Target, the small subunit of bacterial acetolactate synthase: MANHAHTVLDILVNNHPGVMAHVTGLFSRRAFNVEAILCLPVADSATSRIWLLVNEDGRLDQMLRQMRKLQDVYEVTASTEYLKVFADLTASMNTESNVLIAD

Starting design, a 92-residue minibinder: SNELMRIMAARGLTDPREVVKDGKLFLRFTYDGESFEMEAKDKNDPNFPVETLPSGDKILVYMDKGDVWLEIHRADGTEILLMLSLDEINNQ

Computed backbone of the complex, before any changes:
């Protein structure tokens, strides 16, 4: 089939209440396929870092421009740097103790 | 070698994995040195599991549109969020 080329969006955000729902909702409302999300606070600061694993899509450039206009979004970078990391994480989550137990 | 796993571990979250037991989906992980296994029930199920730790941190595990979510709401007001889309990735 079409190759599922992926990229990772690395997003730095102001950690206001609701910012996570706002960012993730933007992708959902535009029917982007988000395959993984990781959000972590930057120490105890008022910022958080979000990684989104998405499929390459011809609309991605436009989406990045729209995302950069959001009030609480400080930076957005698209990169393949984290792809192996997410692939390893996904594989780890799918392999262990998938034994069906008749308890 | 895995930078995101190290960053997650620096925030206390390690080794997340999905486990199927008796036809039910669970998320197994370690947080702040303690092991958890929480059933991923539909987010609208009033009985989806919530763990409140002595620190005041809260851990939620649920399923939304076939995606498994892990939320950790820390007592200091910050949160950790992890979602992996199992069905969307494999249905192409």
């Amino acid at each position: 089939m079409a190759n599922h080329a992926h990229t990772v969006l690395d997003i730095l955000v102001n950690n206001h209440p609701g910012v996570m729902a706002h960012v993730t909702g933007l992708f959902s409302r535009r029917a982007f396929n988000v395959e993984a999300i990781l959000c972590l606070p930057v120490a105890d600061s008022a910022t958080s870092r979000i990684w989104l694993l998405v499929n390459e899509d011809g609309r991605l450039d436009q989406m990045l421009r729209q995302m950069r206009k959001l009030q609480d979004v400080y930076e957005v970078t698209a990169s393949t740097e984290y792809l192996k990391v997410f692939a390893d994480l996904t594989a780890s989550m799918n392999t262990e103790s998938n034994v069906l137990i008749a308890d | 070698s895995n930078e995101l796993m190290r960053i997650m571990a620096a925030r206390g979250l390690t080794d997340p994995r999905e486990v199927v037991k008796d036809g039910k989906l669970f998320l197994r992980f370690t947080y702040d040195g303690e092991s958890f296994e929480m059933e991923a029930k539909d987010k609208n199920d009033p009985n989806f599991p919530v763990e409140t730790l002595p620190s005041g941190d809260k851990i939620l595990v649920y399923m939304d549109k076939g995606d498994v979510w892990l939320e950790i709401h820390r007592a200091d007001g910050t949160e950790i969020l992890l979602m992996l889309s199992l069905d969307e990735i494999n249905n192409q």

The site combines an exposed β-strand edge with a neighbouring hydrophobic surface. In the starting design, binder strand 7 pairs with that edge, with L81, M83 and S85 forming backbone hydrogen bonds to target C39, I37 and E35. Binder helix 1 lies across target L38, L40 and W51 and the helical residues Y82, V85, F86 and L89, while binder strand 1 meets target M93.

All structures are computer models, and the effects on binding are predicted from them, not measured. Each variant carries one swap and is compared with the reference, the best design up to that point. Swaps always name binder residues.

I7→R replaces a helix 1 isoleucine that rests against target L40 and W51. The predicted effect is strongly negative, and the starting design remains the reference. The variant cannot be placed reliably on the target, probably because a long, charged side chain is poorly accommodated between a leucine and a tryptophan.

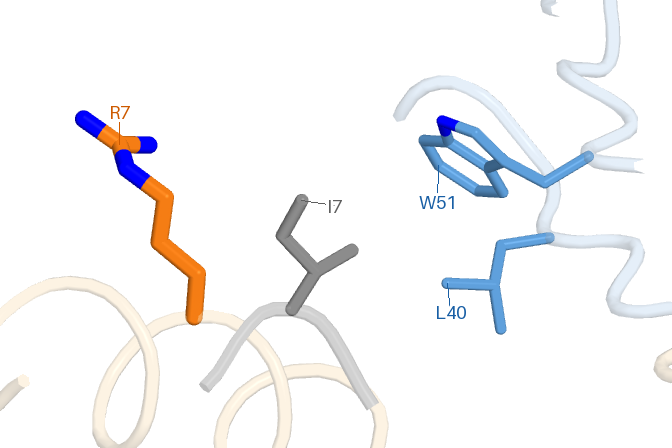
I7→R overlaid on the reference pose, with the old side chain in gray, the new one in orange and target L40 and W51 in blue. Each close-up shows one of several predicted models, with close polar atoms joined by dashes; the text counts only contacts that most of the models share.

In strand 7, L84→K changes a leucine that contacts target A36 and M93. The modelled interface deteriorates sharply, and the swap is discarded. No dependable arrangement of the two chains emerges. Lysine would presumably have to shed water to sit between these nonpolar neighbours, neither of which can compensate for its charge.

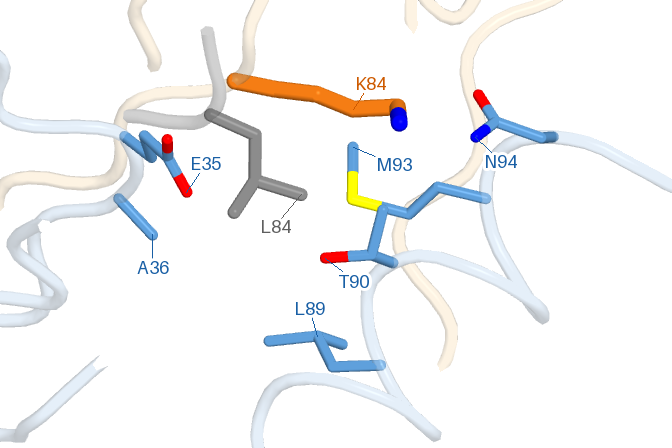
L84→K overlaid on the reference pose, with target A36, T90 and M93 among its neighbours.

E18→F alters strand 1, where the glutamate engages the target only through a backbone hydrogen bond to M93. The swap is predicted to be highly beneficial, and this variant becomes the reference. F18 keeps the bond and adds side-chain contact with target M93, a plausible source of the gain because aromatic rings pair well with methionine. The binder also shifts, forming hydrogen bonds from its E3 to target Y82 and from its S85 to target E35, although its D87 now approaches the like charge of target E35. Part of the benefit may come from this repositioning.

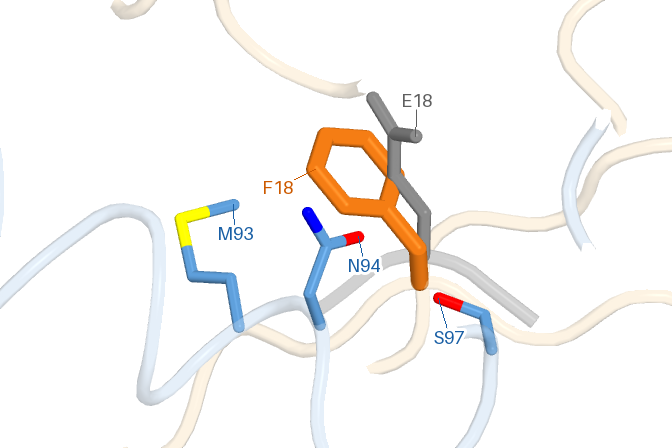
E18→F beside target M93, N94 and S97.

Further along strand 1, V20→L enlarges a residue with no persistent target contact. It is predicted to be neutral, so V20 stays. The leucine also fails to engage the target, which likely explains the result. Elsewhere, binder N90 gains contact with target I101, while binder L4 loses target L89.

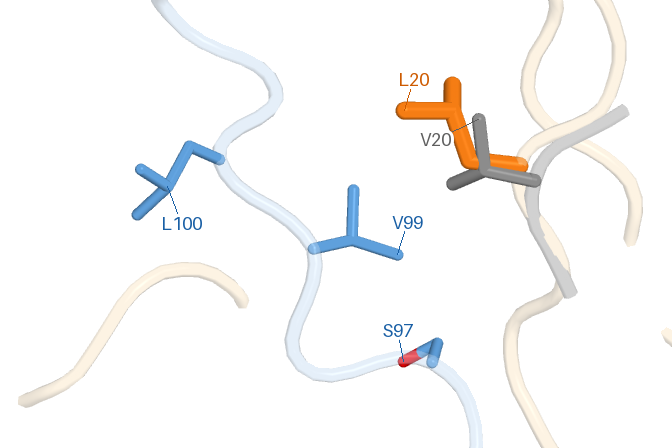
V20→L with target S97, V99 and L100.

P16→F replaces a loop proline that lies against target M93 in the reference. The predicted effect is negative, and proline is retained. Phenylalanine still reaches M93, but binder R11 loses contact with target L40 and binder L82 with target L38. Proline's restricted backbone may help set the binder's fit, or the larger ring may displace it.

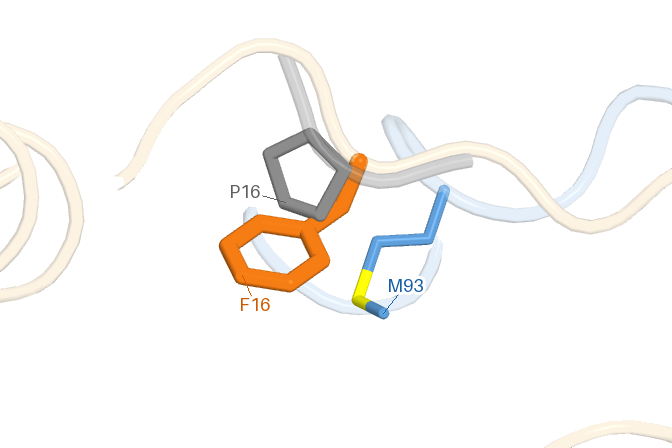
P16→F next to target M93.

R11→Y changes a helix 1 arginine that lies along target L40 and P41 and hydrogen-bonds to the P41 backbone. This swap is predicted to be severely deleterious and is dropped. The model gives no trustworthy placement for the variant. A rigid tyrosine probably cannot reproduce arginine's combination of a flexible nonpolar stem and a far-reaching hydrogen-bond donor.

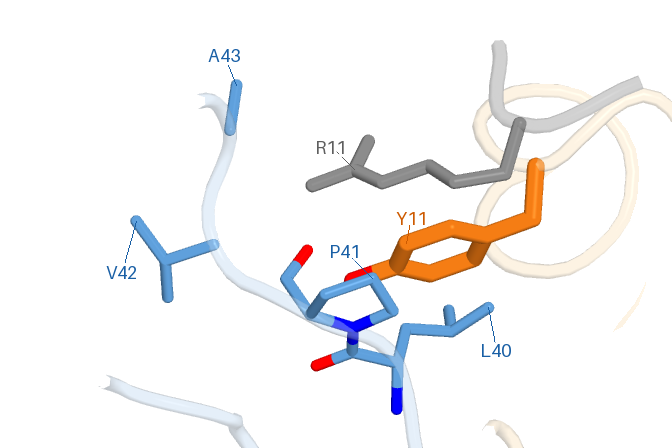
R11→Y overlaid on the reference pose, near target L40, P41, V42 and A43.

Also in helix 1, L4→K replaces a leucine surrounded by target L38, W51, Y82, V85, F86 and L89. The modelled interface deteriorates greatly, and L4 is kept. The variant has no well-defined bound position. The likely cause is the cost of burying a charge in a pocket lined with aliphatic and aromatic side chains.

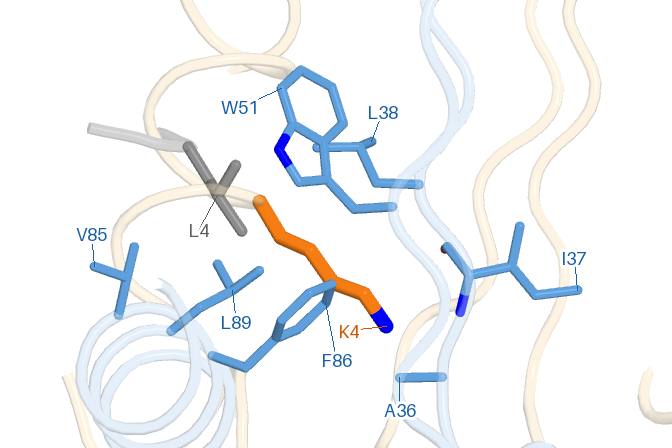
L4→K overlaid on the reference pose, among target L38, W51, V85, F86 and L89.

L84→V shortens the strand 7 leucine that touches target A36 and M93. The swap is predicted to be harmless but offers no advantage, and the reference stands. Valine contacts target T90 and M93, while binder R17 gains a salt bridge to target E96 and binder Q92 a hydrogen bond to target T90. Taken with the lysine variant, this suggests that nonpolar character matters more here than exact size.

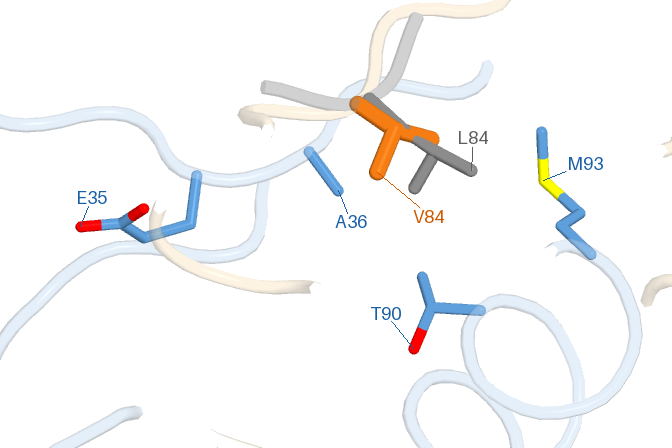
L84→V with target E35, A36, T90 and M93.

M83→L changes a strand 7 methionine that runs along target V34, E35, A36 and I37 and pairs with the I37 backbone. It is predicted to be harmful and is not adopted. Leucine preserves the pairing and the contacts with A36 and I37 but no longer reaches V34 or E35, and binder W69 separates from target I37. The longer, unbranched methionine seems better able to follow this strand edge.

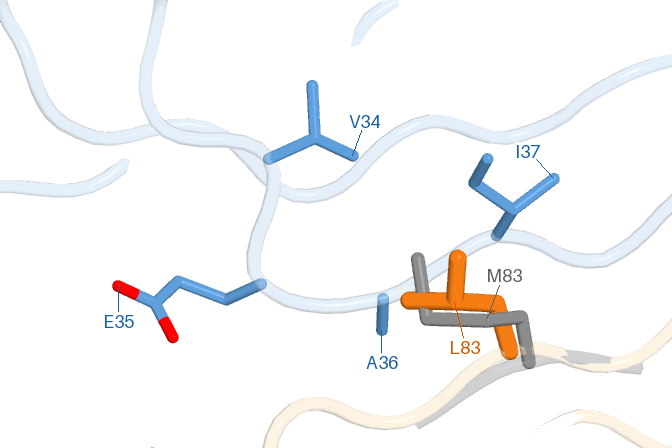
M83→L alongside target V34, E35, A36 and I37.

I80→Y replaces the strand 7 isoleucine that sits against target L40. The predicted effect is large and negative, so I80 remains. No reliable complex is obtained. The bulky phenol ring may not fit where binder helix 1 and strand 7 converge on target L40, and a β-branched residue well suited to a strand is also lost.

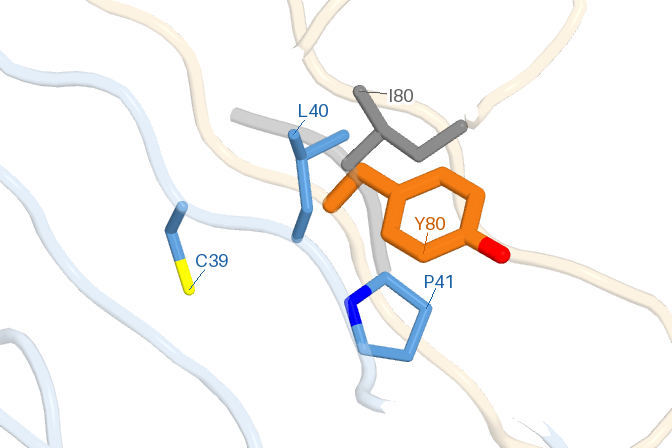
I80→Y overlaid on the reference pose, beside target C39, L40 and P41.

F18→G removes the strand 1 ring that contacts target M93, at a residue also joined to M93 by a backbone hydrogen bond. The modelled interface deteriorates, and F18 is retained. Glycine keeps only the backbone bond. Binder N2 also loses its hydrogen bond to target V85, and binder E3 disengages from target Y82. Because glutamate, glycine and phenylalanine all make the backbone bond, the advantage of F18 probably comes from its ring and the seating it supports.

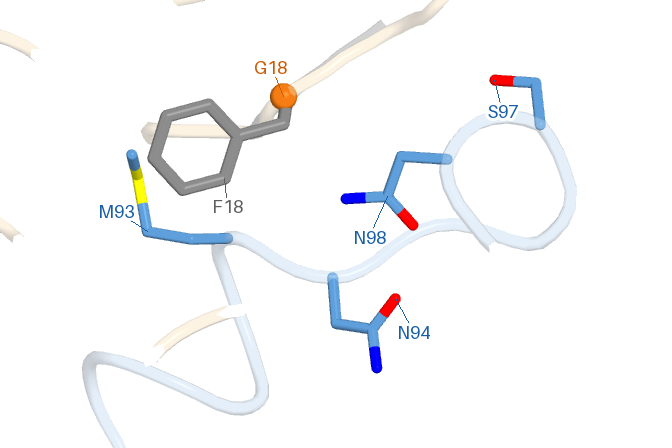
F18→G with target M93, N94, S97 and N98.

At the start of helix 1, E3→F replaces a glutamate that touches and hydrogen-bonds to target Y82. The predicted effect is negligible, and E3 stays. The ring contacts target W51 and Y82, but the hydrogen bond is gone and binder L4 loses its contact with target Y82. These gains and losses appear to cancel.

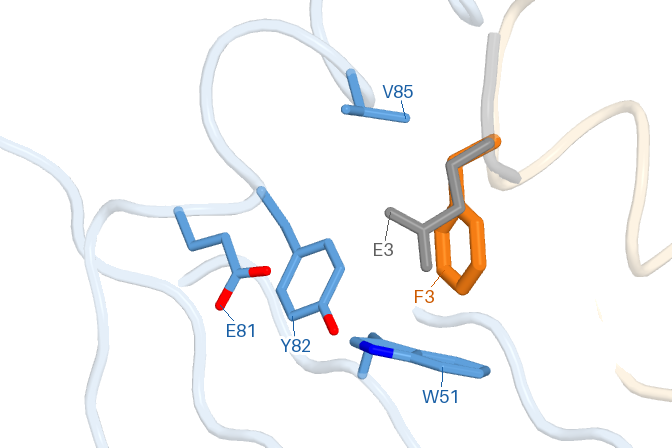
E3→F near target W51, E81, Y82 and V85.

Q92→S shortens the binder's C-terminal residue, which contacts target T90. The modelled interface is about as good as before, and the swap is not carried forward. Serine keeps that contact and adds a hydrogen bond to target N94, while binder E88 loses contact with target E35. A hydrogen bond at a chain end may be worth little, given its mobility and competition from water.

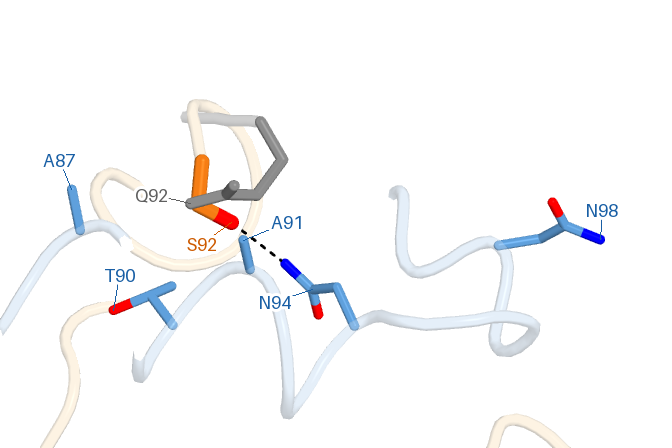
Q92→S with target A87, T90, A91, N94 and N98.

M83→G removes the strand 7 side chain that spans target V34 through I37. The swap is predicted to be very harmful, and methionine is kept. The variant cannot be positioned with confidence. Glycine offers no side-chain surface and tends to destabilize β-strands, which could explain why it fares worse than leucine, where some of the contact survives.

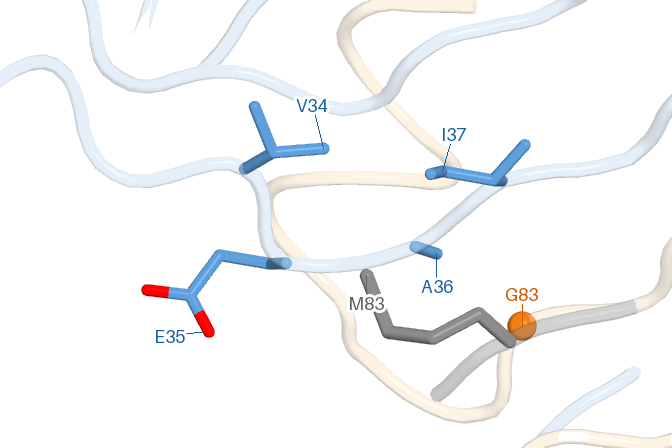
M83→G overlaid on the reference pose, alongside target V34, E35, A36 and I37.

In helix 2, E88→N replaces a glutamate that touches target E35 and L53. It is predicted to be neutral, leaving the reference unchanged. Asparagine contacts only target E35. Binder S85 loses its hydrogen bonds to that residue, but binder D87 no longer sits close to its negative charge. Reduced repulsion may offset the lost interactions.

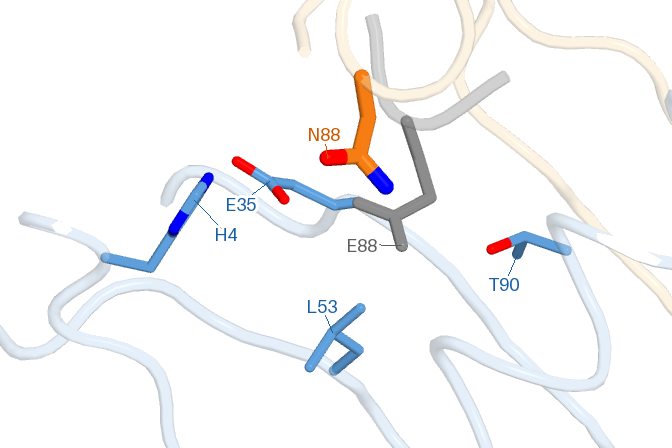
E88→N with target H4, E35, L53 and T90.

E79→R reverses the charge of a strand 7 residue that only grazes target C39, L40 and P41. The modelled interface neither improves nor deteriorates appreciably, and E79 stays. Arginine additionally brushes target N15, H16 and V19, while binder R11 loses contact with target L40. Neither charge at this position seems to find a firm partner.

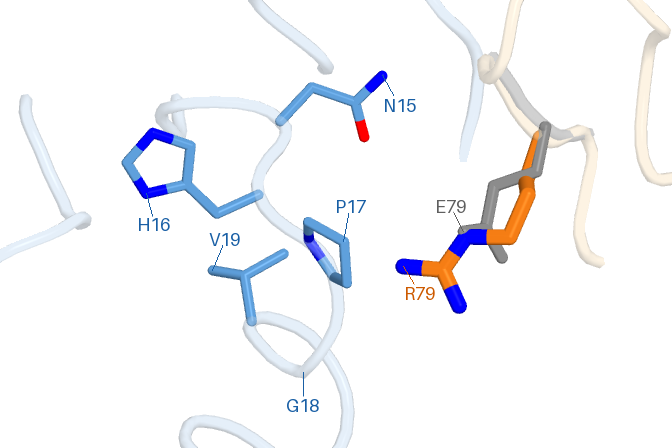
E79→R near target N15, H16, P17, G18 and V19.

I89→V trims a helix 2 residue whose backbone hydrogen-bonds to target N94. The swap is predicted to be harmless, though not helpful, and is left out. Valine lies against target T90 and N94 without that bond. Binder S85 loses a hydrogen bond to the target E35 backbone, and the unfavourable approach of binder D87 to target E35 disappears. The changes plausibly balance.

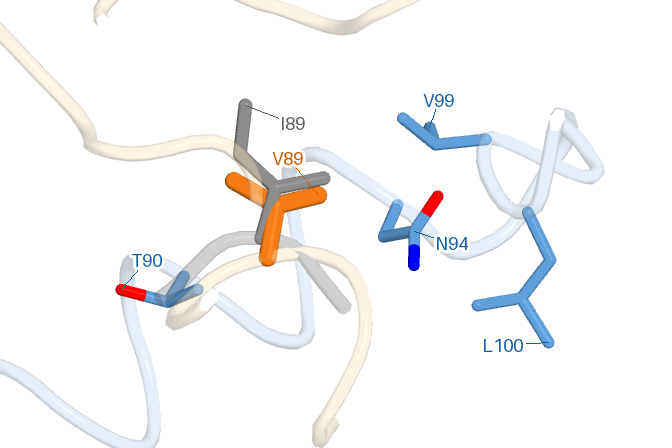
I89→V with target T90, N94, V99 and L100.

E88→Y places an aromatic ring at the helix 2 position where glutamate contacts target E35 and L53. The modelled interface improves, and this variant becomes the reference. Tyrosine keeps both contacts, adds target T90 and hydrogen-bonds to the backbone of target A87. Meanwhile, binder L84 loses target A36, and binder S85 loses a hydrogen bond to the target E35 backbone. Since removing the charge with asparagine is neutral, the gain more likely reflects tyrosine's larger surface and its reach to a hydrogen-bond partner.

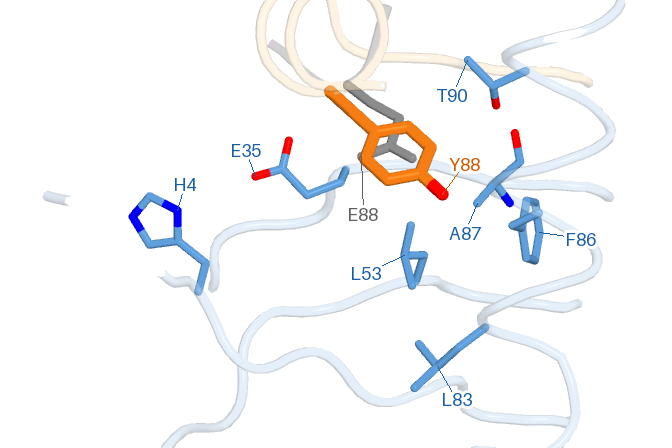
E88→Y among target E35, L53, F86, A87 and T90.

E79→Q neutralizes the strand 7 glutamate, which in this reference makes only glancing contact with target M20, C39, L40 and P41. The predicted effect is neutral, and the swap is not kept. Glutamine skims the same residues. With negative, positive and uncharged side chains performing alike, this position appears to contribute little.

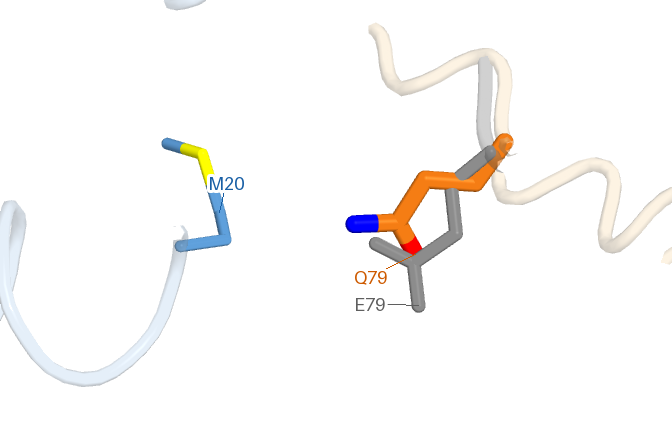
E79→Q beside target M20.

The best design overall carries E18→F and E88→Y: SNELMRIMAARGLTDPRFVVKDGKLFLRFTYDGESFEMEAKDKNDPNFPVETLPSGDKILVYMDKGDVWLEIHRADGTEILLMLSLDYINNQ

Its interface is modelled with confidence and is predicted to be much better than that of the starting design.

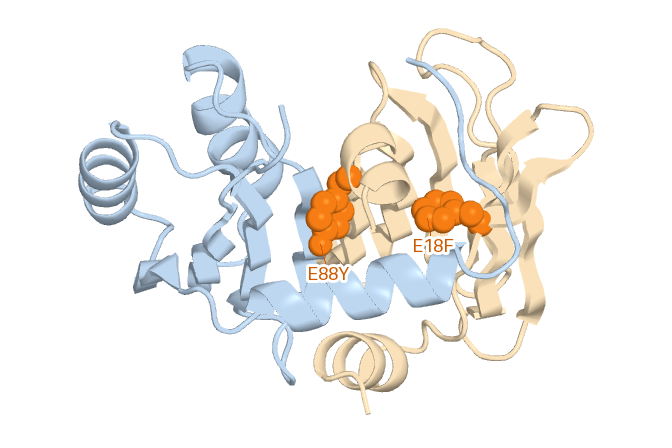
The whole final complex, with the target in pale blue, the binder in pale orange and the changed side chains, F18 and Y88, as orange spheres.

The predictions favour a binder that pairs a strand with the target's E35–C39 edge and covers the adjacent hydrophobic surface with well-fitted nonpolar side chains. On binder helix 1, this means leucine at position 4 for the pocket around target L38, W51 and F86, isoleucine at 7 for target L40 and W51, and arginine at 11 to reach the target P41 backbone. On binder strand 7, it means a compact isoleucine at 80, a long, flexible methionine at 83, and leucine or valine at 84. Around this core, the models prefer binder P16 and F18 against target M93, and binder Y88 reaching from target E35 and L53 to A87 and T90.

The predictions argue against positive charges at binder positions 4, 7 and 84, and against shortening the side chains at 18 and 83. Aromatic rings are favoured only in particular places, as those tried at 11, 16 and 80 are predicted to be harmful. Binder positions 3, 20, 79, 89 and 92 tolerate the swaps tested, with no predicted gain in binding.